User: A leucine on a helix of my target, a multi-ubiquitin domain-containing protein, sits amid the loops of a designed nanobody.

The target is: MTARPIKTVTITVNQDDHEVPKEKISYDEVVALYLSDGGAGSTEYLIKYSRGHSDNVSGTLAPGNEVKVKDGMRFRVSGTGES

The starting nanobody is: QVQLVETGGGLVQPGGSLRLSCTASGFTSDNIVMRWVRQAPGKGLEWLSGITGYFGYTTYADSVKGRFTISRDNAKNTLYLQMNSLQPDDTAVYFCAADVLVYDSYGILIGVEEYWGQGTQVTVSS

Predicted complex (target, then binder):
């Protein structure tokens, strides 16, 4: 009687690797990872990604949106708003 | 007012273990990013580990991976850091920090509020 294990993949947020569920990841969740790594608070973030799935190899992750994660996917996060 | 209070520091011999606690008060959300950070004598701040509030994703600095474990007890509003295999270069003041994500009425992130505890001393020596 075992729960089905949640598969994880490794993504990079700036220079830090994270194991996350092989699911979608939202703008807020990427910000949370950035903050958990010691990133600074901001009113807005620019989040760019690369090495994504074939449907979304690269692009910008906007507030309120999410993107499918893939092993080796990279996110670049920078604060662009007022603090 | 939000407060973070660290406890559990102390003197330990090399190879020993300690568990730090960080009790949060004044927070009303379970959607808070929490972190452990240390400052060794004469050095800058070193991020050690973080845990997200939504899904509890954890991350670790390479220097502590495998030796330290972050965890959170939401019922007690308490963050923990289990530290094993401690060595003299782990001697530092250990801080708990929290980031609260702030949203507008449309659910858009509009800010982050950062809180720090006072720190607890960990000393590893023979």
């Amino acid at each position: 009687m075992t729960a089905r294990p949640i598969k994880t993949v490794t993504i990079t947020v700036n220079q830090d690797d994270h194991e996350v569920p092989k699911e979608k990841i939202s703008y807020d969740e990427v910000v949370a990872l950035y903050l958990s790594d010691g990133g600074a608070g901001s009113t807005e973030y620019l989040i760019k990604y690369s090495r994504g799935h074939s449907d979304n190899v690269s692009g910008t992750l906007a507030p309120g949106n999410e993107v499918k994660v893939k092993d080796g996917m990279r996110f670049r996060v920078s604060g662009t708003g007022e603090s | 007012q939000v407060q973070l209070v660290e406890t559990g520091g102390g003197l330990v011999q090399p190879g020993g273990s300690l568990r730090l606690s960080c009790t949060a008060s004044g927070f009303t959300s379970d959607n808070i990013v929490m972190r452990w950070v240390r400052q060794a004598p004469g050095k800058g701040l070193e991020w050690l580990s973080g845990i997200t509030g939504y899904f509890g994703y954890t991350t670790y600095a390479d220097s502590v991976k495998g030796r330290f474990t972050i965890s959170r007890d939401n019922a007690k509003n308490t963050l923990y850091l289990q530290m094993n295999s401690l060595q003299p270069d782990d001697t530092a003041v250990y801080f708990c920090a929290a980031d609260v994500l702030v949203y507008d009425s449309y659910g858009i992130l509009i800010g982050v509020e950062e809180y720090w505890g006072q720190g607890t001393q960990v000393t590893v020596s023979s």

How do they meet?

Expert: That leucine is Leu35, numbering sequentially along each chain rather than by an antibody scheme. The nanobody's Val33, Asp99, Leu101 and Val112 surround it, while CDR2 covers target Glu29, Ala32 and Leu33. All structures and outcomes here are computed predictions of the interface, not measurements. Substitutions are always in the nanobody, and the residues they touch are the target's.

User: The first mutant changes Val33 to Ile, Leu101 to Tyr and Val112 to Thr, all on Leu35, and Leu109, on Tyr27, Val31 and Tyr45, to Phe. How does it look for binding?

Expert: Poor; predicted binding deteriorates sharply. No reliable pose emerges, perhaps because three neighbours of Leu35 change together. The starting design remains the current lead.

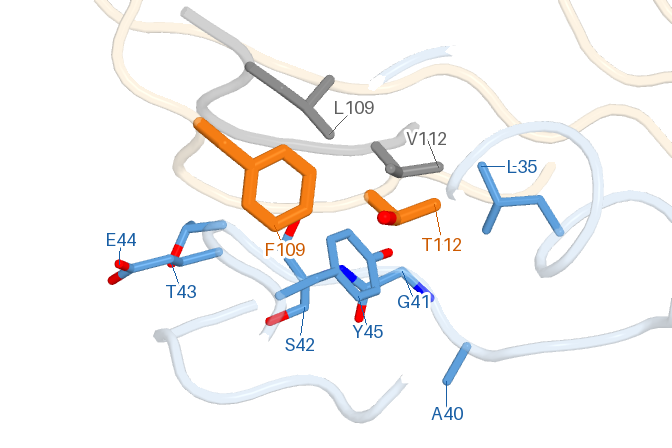
Leu109 to Phe and Val112 to Thr are overlaid on the earlier pose near Leu35 and Tyr45, with old side chains gray, new ones orange and target residues blue. The close-ups each come from a single predicted structure, whose polar contacts are dashed; the discussion ignores those that don't recur across predictions.

User: Does changing Val33 to His, Arg35 to Tyr, Asp99 to Trp and Leu109 to Trp compromise recognition? The originals touch Leu35, Ser36 and Tyr27, among others.

Expert: Yes, predicted recognition is compromised. The placement is uncertain; four new rings may crowd the helix.

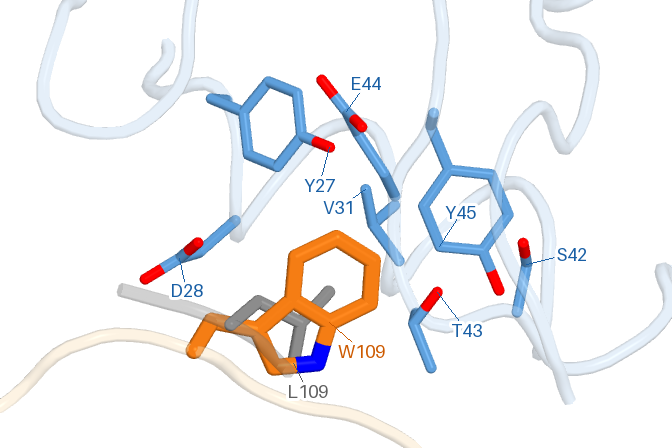
Leu109 to Trp is overlaid on the earlier pose near target Tyr27, Val31 and Tyr45.

User: Next come Thr52 to Ile, on Ala32 and Leu33; Tyr54 to Phe, with no steady contact; and Leu101 to Phe, on Leu35. Does this mutant bind less or more avidly?

Expert: More avidly, by prediction, so it becomes the current lead. Ile52 adds Ser36, Phe54 reaches Glu29 and Ala32, and Phe101 spans Asp28, Val31, Ala32 and Leu35. Broader nonpolar cover of the helix probably outweighs the hydrogen bond lost between nanobody Thr59 and Asp37, though no substitution is isolated.

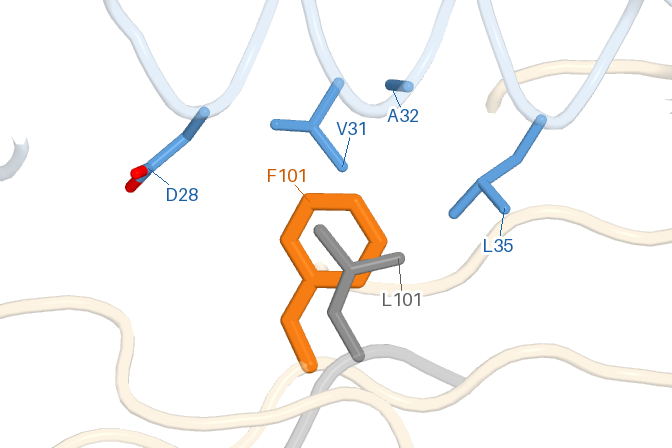
Leu101 to Phe is shown with target Asp28, Val31, Ala32 and Leu35.

User: How does affinity compare with Asn31 to Lys, Phe55 to Leu, Asp99 to Pro and Tyr106 to Ser? Phe55 touches Val20, Lys22, Glu29 and Leu33, Asp99 touches Leu35, and the others lack steady partners.

Expert: Predicted affinity falls far short of the current lead, and no dependable complex forms. Proline may distort CDR3 by restricting its backbone.

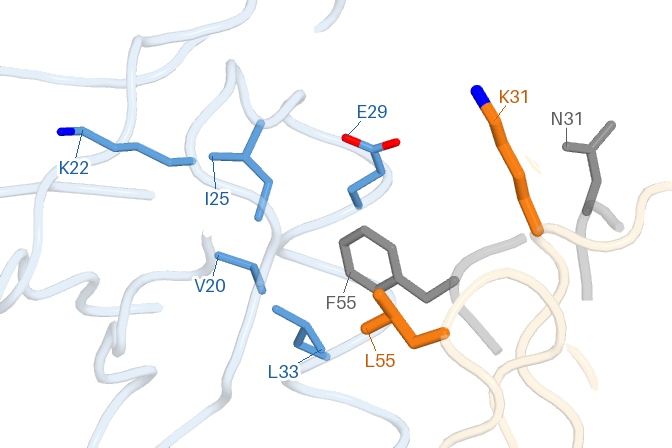
Phe55 to Leu and Asn31 to Lys are shown with target Val20, Lys22, Glu29 and Leu33.

User: Could Phe55 to Lys, Phe101 to Leu, Ile108 to Thr and Leu109 to Phe weaken the interaction? Ile108 rests on Pro63, and the others all reach the helix.

Expert: Yes, they are expected to weaken it. The pose is unresolved, but removing two rings from the helix plausibly costs packing.

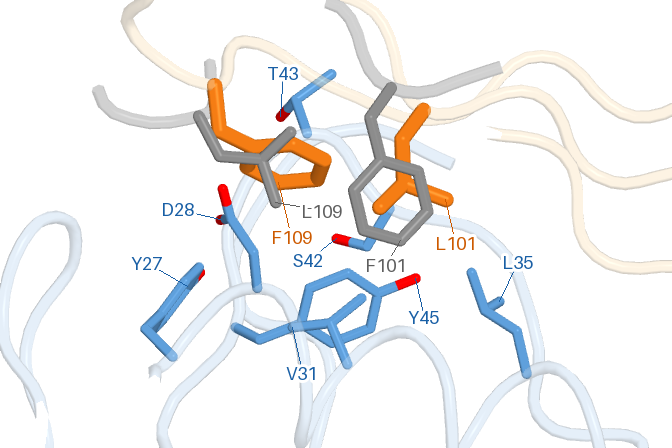
Leu109 to Phe and Phe101 to Leu are shown with target Tyr27, Val31, Leu35 and Tyr45.

User: Will Gly53 to Val, Leu109 to Phe, Ile110 to Leu and Glu114 to Asp let the nanobody engage more strongly? Leu109 now touches Tyr27, Asp28 and Val31, Ile110 grazes Thr43, and the others make no lasting contact.

Expert: Yes, more strongly in the model, and all four carry forward. Phe109 lies against Tyr27 and Tyr45. Nanobody Arg35 gains hydrogen bonds to the backbone of Leu35 and Gly39, and Val112 meets Gly41, although Ile108 leaves Pro63. A ring may suit the two tyrosines, but the credit is shared.

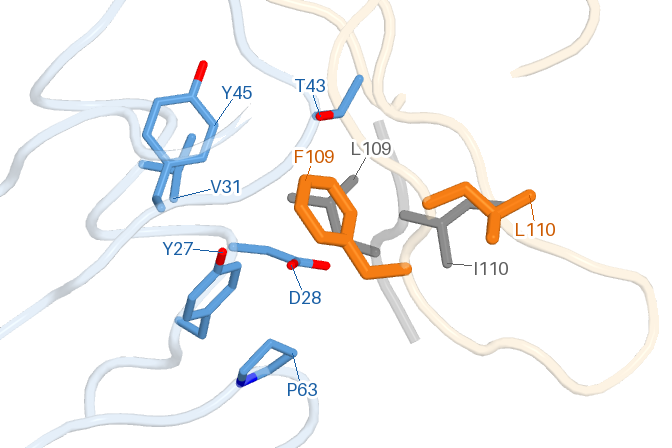
Leu109 to Phe and Ile110 to Leu are shown with target Tyr27, Thr43 and Tyr45.

User: How do Asn31 to Lys and Gly56 to Asp look for binding? Neither original has a steady partner.

Expert: Promising: predicted binding improves, making this the current lead. Lys31 brushes Asp28, while Asp56 has no steady contact. Nanobody Phe54 gains Asp28, and Phe55 trades Lys22 for Glu29. A positive charge near these acidic residues may help, though the contacts explain little.

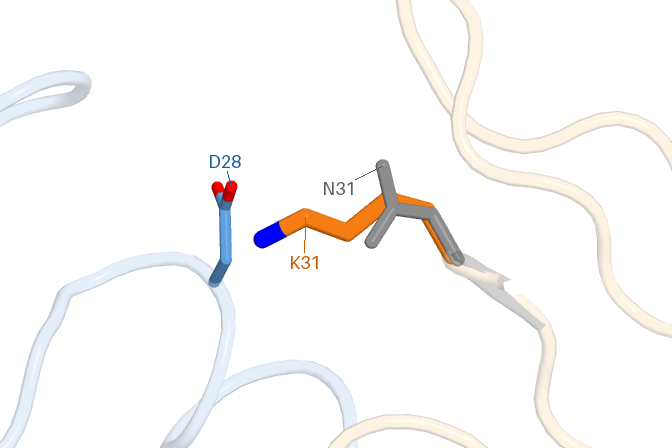
Asn31 to Lys is shown with target Asp28.

User: Does changing Phe101 to Lys and Leu110 to His compromise recognition? Phe101 spans the helix from Asp28 to Leu35, and Leu110 skims Thr43.

Expert: Yes, modelled recognition is severely compromised, with no convincing pose. A charged lysine is probably a poor cover for nonpolar Val31, Ala32 and Leu35.

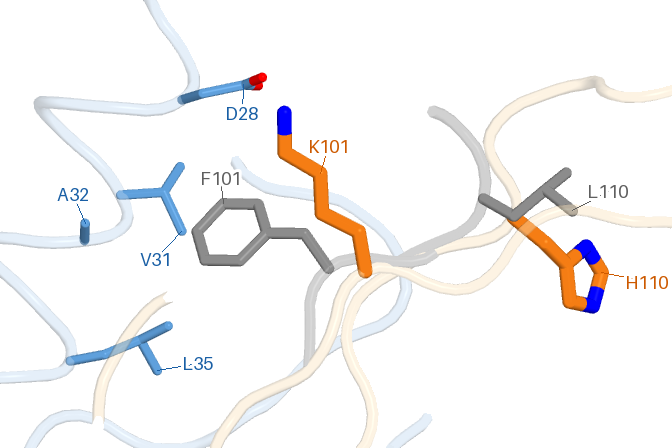
Phe101 to Lys and Leu110 to His are overlaid on the earlier pose with target Val31, Ala32 and Leu35.

User: Is binding less or more avid with Lys31 to Gly, Tyr57 to His and Asp99 to Arg? Lys31 brushes Asp28, Tyr57 hydrogen-bonds to His18 and the Glu19 backbone, and Asp99 touches Leu35.

Expert: Far less avid, as computed. The geometry is uncertain; histidine may be too short for tyrosine's bonds, and the charge reversal could also hurt.

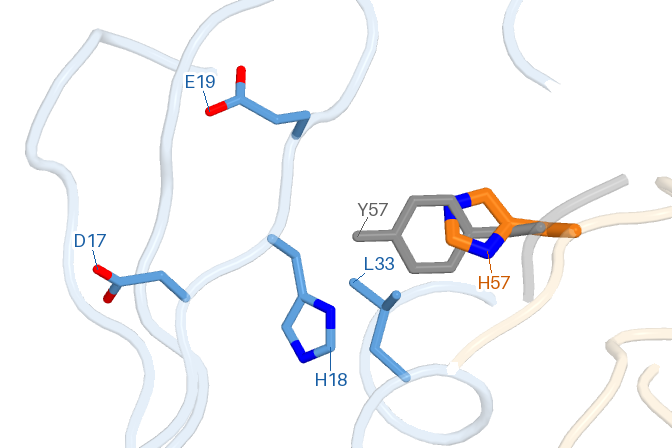
Tyr57 to His is overlaid on the earlier pose near target His18, Glu19 and Leu33.

User: Ile52 and Phe101 both press on the helix around Ala32. How does affinity compare after changing Ile52 to Pro and Phe101 to Tyr?

Expert: It is predicted to fall far short, without a trustworthy pose. Proline could bend CDR2, or the added hydroxyl could be buried without a partner.

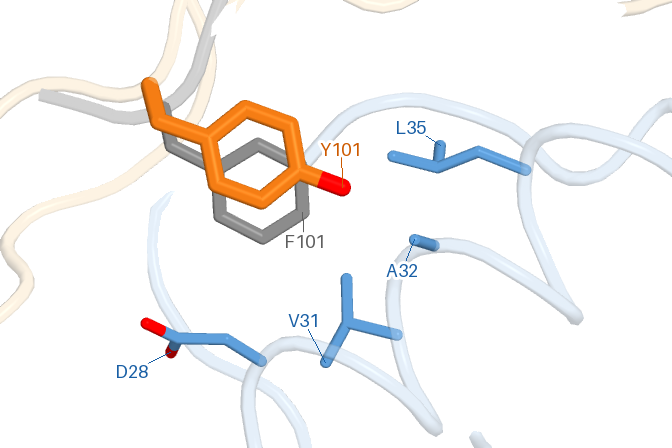
Phe101 to Tyr is overlaid on the earlier pose near target Asp28, Val31, Ala32 and Leu35.

User: Could Tyr57 to Leu and Gly111 to Asn weaken the interaction? Tyr57 bonds to the strand at His18 and Glu19, and Gly111 grazes Ser42 and Thr43.

Expert: Yes, a large weakening is predicted, with no settled pose. Leucine's side chain cannot hydrogen-bond, and asparagine may crowd the target loop.

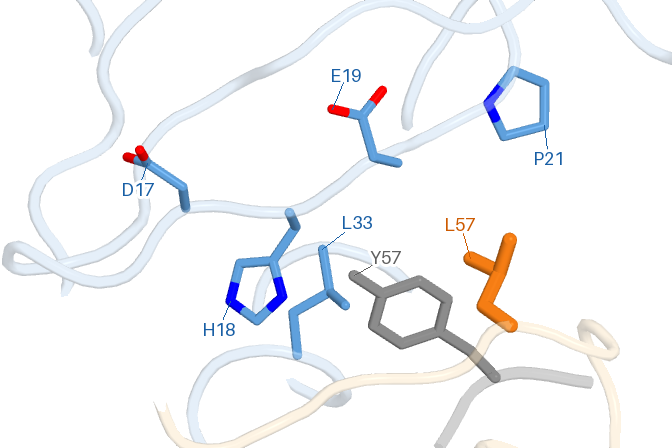
Tyr57 to Leu is shown with target His18, Glu19 and Leu33.

User: Will Phe54 to Asp and Asp114 to Asn strengthen engagement? Phe54 covers Asp28, Glu29 and Ala32, while Asp114 just reaches Gly41.

Expert: No, modelled engagement is weaker. Neither new residue holds a contact, and nanobody Tyr57 loses its bond to Glu19. The acidic end of the helix probably repels Asp54.

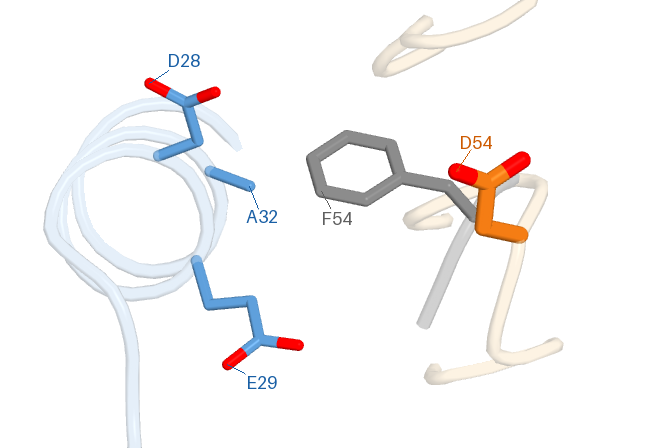
Phe54 to Asp is shown with target Asp28, Glu29 and Ala32.

User: How do Val33 to Met, Arg35 to Lys and Ile52 to Leu look? Val33 and Ile52 share Ala32 and Ser36, and Arg35 bonds to the target backbone.

Expert: Poor; computed binding deteriorates greatly, leaving the pose undetermined. These substitutions keep the general chemistry, so side-chain shape or arginine's multiple hydrogen-bond donors may matter.

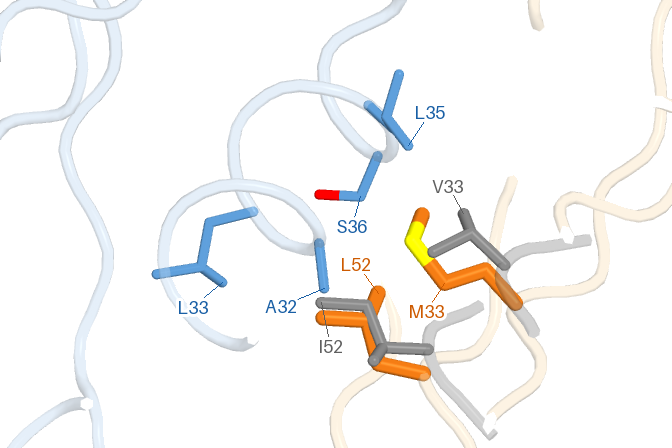
Ile52 to Leu and Val33 to Met are shown with target Ala32, Leu33, Leu35 and Ser36.

User: Does changing Lys31 to Ser, beside Asp28, and Phe109 to Leu, against Tyr27 and Tyr45, compromise recognition?

Expert: Yes, predicted recognition suffers. Ser31 has no steady partner, Leu109 exchanges Tyr45 for Val31, and nanobody Val112 loses Gly41. This fits a preference for a ring at 109, though losing the lysine may contribute.

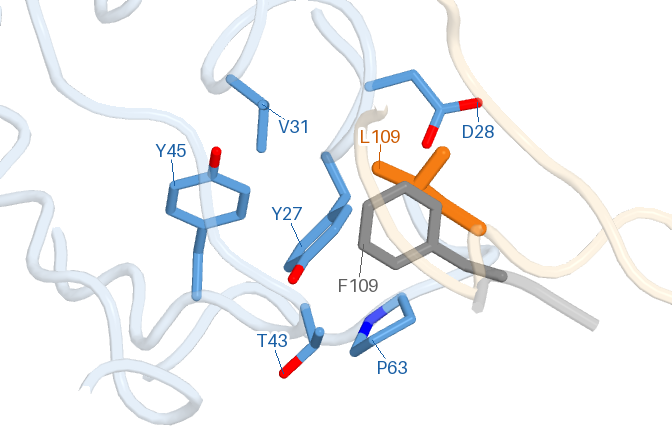
Phe109 to Leu is shown with target Tyr27, Val31 and Tyr45.

User: Is binding less or more avid with Gly50 to His and Phe54 to Trp? Gly50 grazes Ser36, and Phe54 covers Asp28, Glu29 and Ala32.

Expert: Much less avid, by prediction. Trp54 keeps those partners and His50 presses on Ser36, but nanobody Val33 loses Leu35 and Ser36, and Arg35 loses Gly39. Histidine may wedge the surfaces apart.

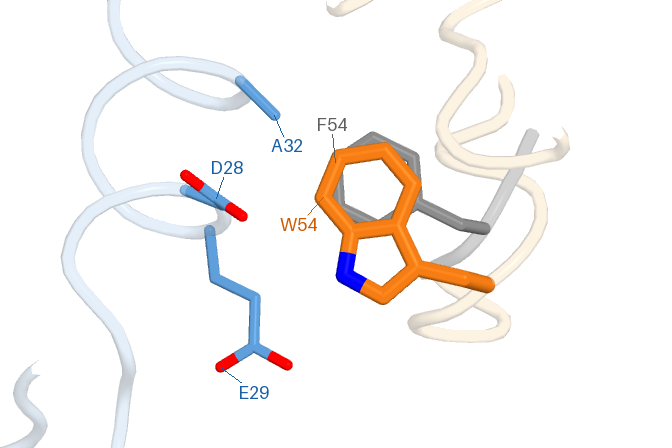
Phe54 to Trp is shown with target Asp28, Glu29 and Ala32.

User: How does affinity compare with Val33 to Tyr, Phe54 to Asn, Phe55 to Val and Phe101 to Asn? All four originals touch the helix.

Expert: Expected affinity falls far below the current lead's. No clear pose appears, plausibly because three rings vanish while a bulky one replaces a compact valine.

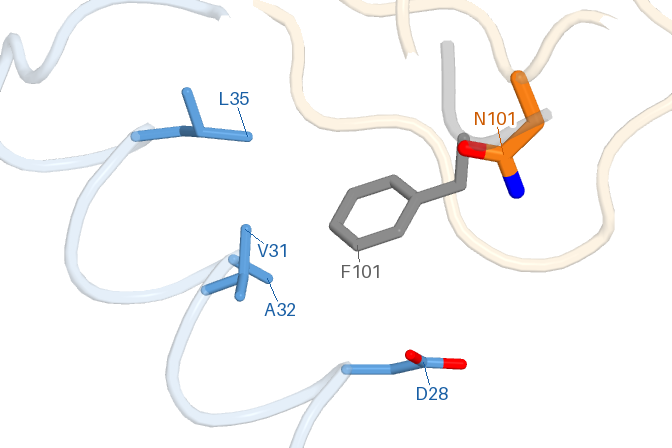
Phe101 to Asn is overlaid on the earlier pose near target Asp28, Val31, Ala32 and Leu35.

User: Could Arg35 to Asn, Gly50 to Ile, Ile52 to Leu and Asp99 to Gly weaken the interaction? The originals gather around Leu35 and Ser36.

Expert: Yes, greatly, according to the model. With no reliable placement, lost backbone bonds and crowding at Ser36 are only possible causes.

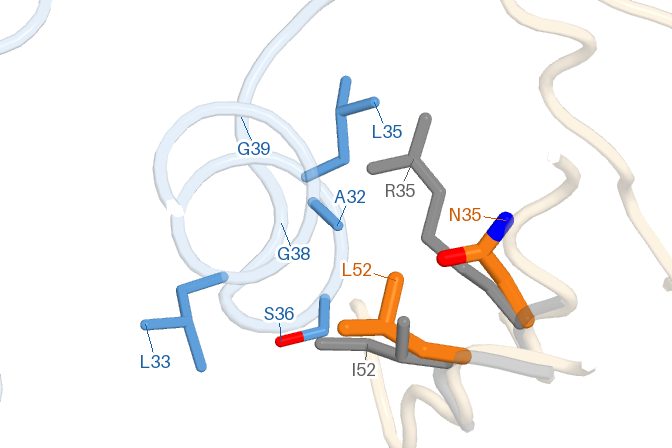
Ile52 to Leu and Arg35 to Asn are overlaid on the earlier pose near target Ala32, Leu35, Ser36 and Gly39.

User: Will Phe55 to Leu, on Val20 and Glu29, and Asp99 to Glu, on Leu35, let the nanobody engage more strongly?

Expert: Yes, more strongly by prediction, and this becomes the current lead. Leu55 keeps only Glu29, Glu99 stays on Leu35, and nanobody Phe54 loses Asp28 and Glu29. These contacts do not explain the gain.

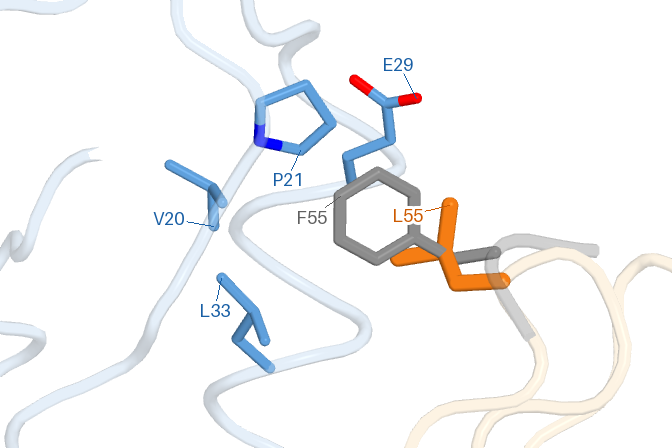
Phe55 to Leu is shown with target Val20, Glu29 and Leu33.

User: How do Ile52 to Val, Leu55 to Tyr and Asp114 to Asn look? Ile52 touches Ala32, Leu33 and Ser36, Leu55 touches Glu29, and Asp114 skims Gly41.

Expert: Poor; predicted binding deteriorates sharply. Val52 retains only Ala32, Tyr55 shifts to Val20 and Leu33, and Asn114 bonds to the Ser42 backbone. Nanobody Tyr57, Phe109 and Val112 lose Glu19, Tyr45 and Leu35 respectively, suggesting a wider loosening.

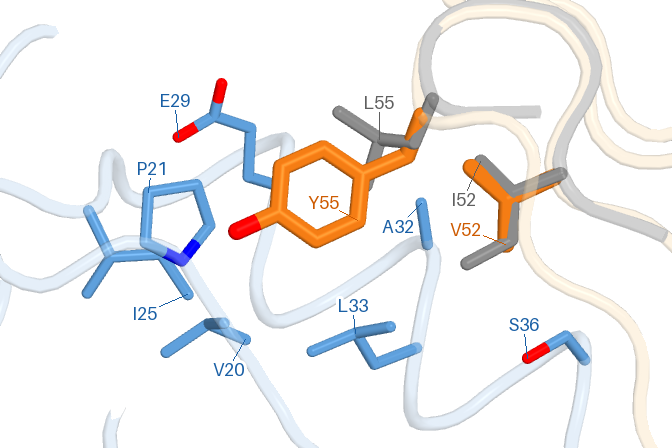
Ile52 to Val and Leu55 to Tyr are shown with target Val20, Glu29, Ala32 and Leu33.

User: Which design is best overall?

Expert: The lead that gains Leu55 and Glu99, which is predicted to bind far better than the start. It also carries Lys31, Ile52, Val53, Phe54, Asp56, Phe101, Phe109, Leu110 and Asp114.

Its sequence is: QVQLVETGGGLVQPGGSLRLSCTASGFTSDKIVMRWVRQAPGKGLEWLSGIIVFLDYTTYADSVKGRFTISRDNAKNTLYLQMNSLQPDDTAVYFCAAEVFVYDSYGIFLGVEDYWGQGTQVTVSS

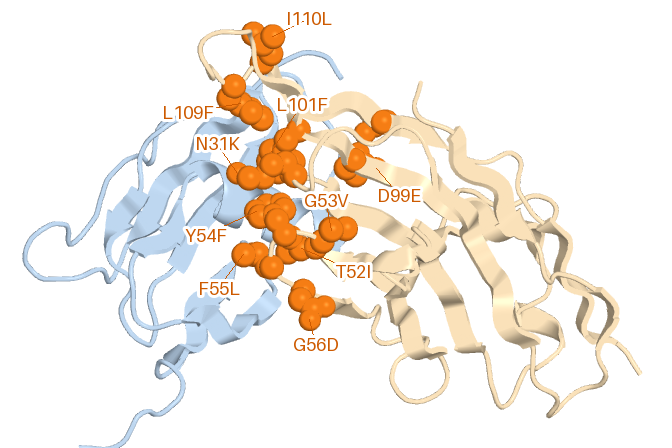
The final complex shows the target in pale blue, the nanobody in pale orange and the substituted side chains as orange spheres.

User: What does this target want from a binder?

Expert: The predictions favor nonpolar cover of its helix around Ala32 and Leu35, from branched Val33 and Ile52 and aromatic Phe54 and Phe101, with Phe109 against target Tyr27 and Tyr45. They also favor a rim of hydrogen bonds: nanobody Arg35, Trp47, Thr59 and Val112 to target backbone, Tyr57 to His18 and Glu19, and Tyr103 to Asp28.

They disfavor bulk at nanobody positions 33 and 50, polar groups at 101, acid at 54, proline at 52 or 99, and replacing Arg35 or Tyr57. Every mutant combines substitutions, so each single-position preference remains an inference.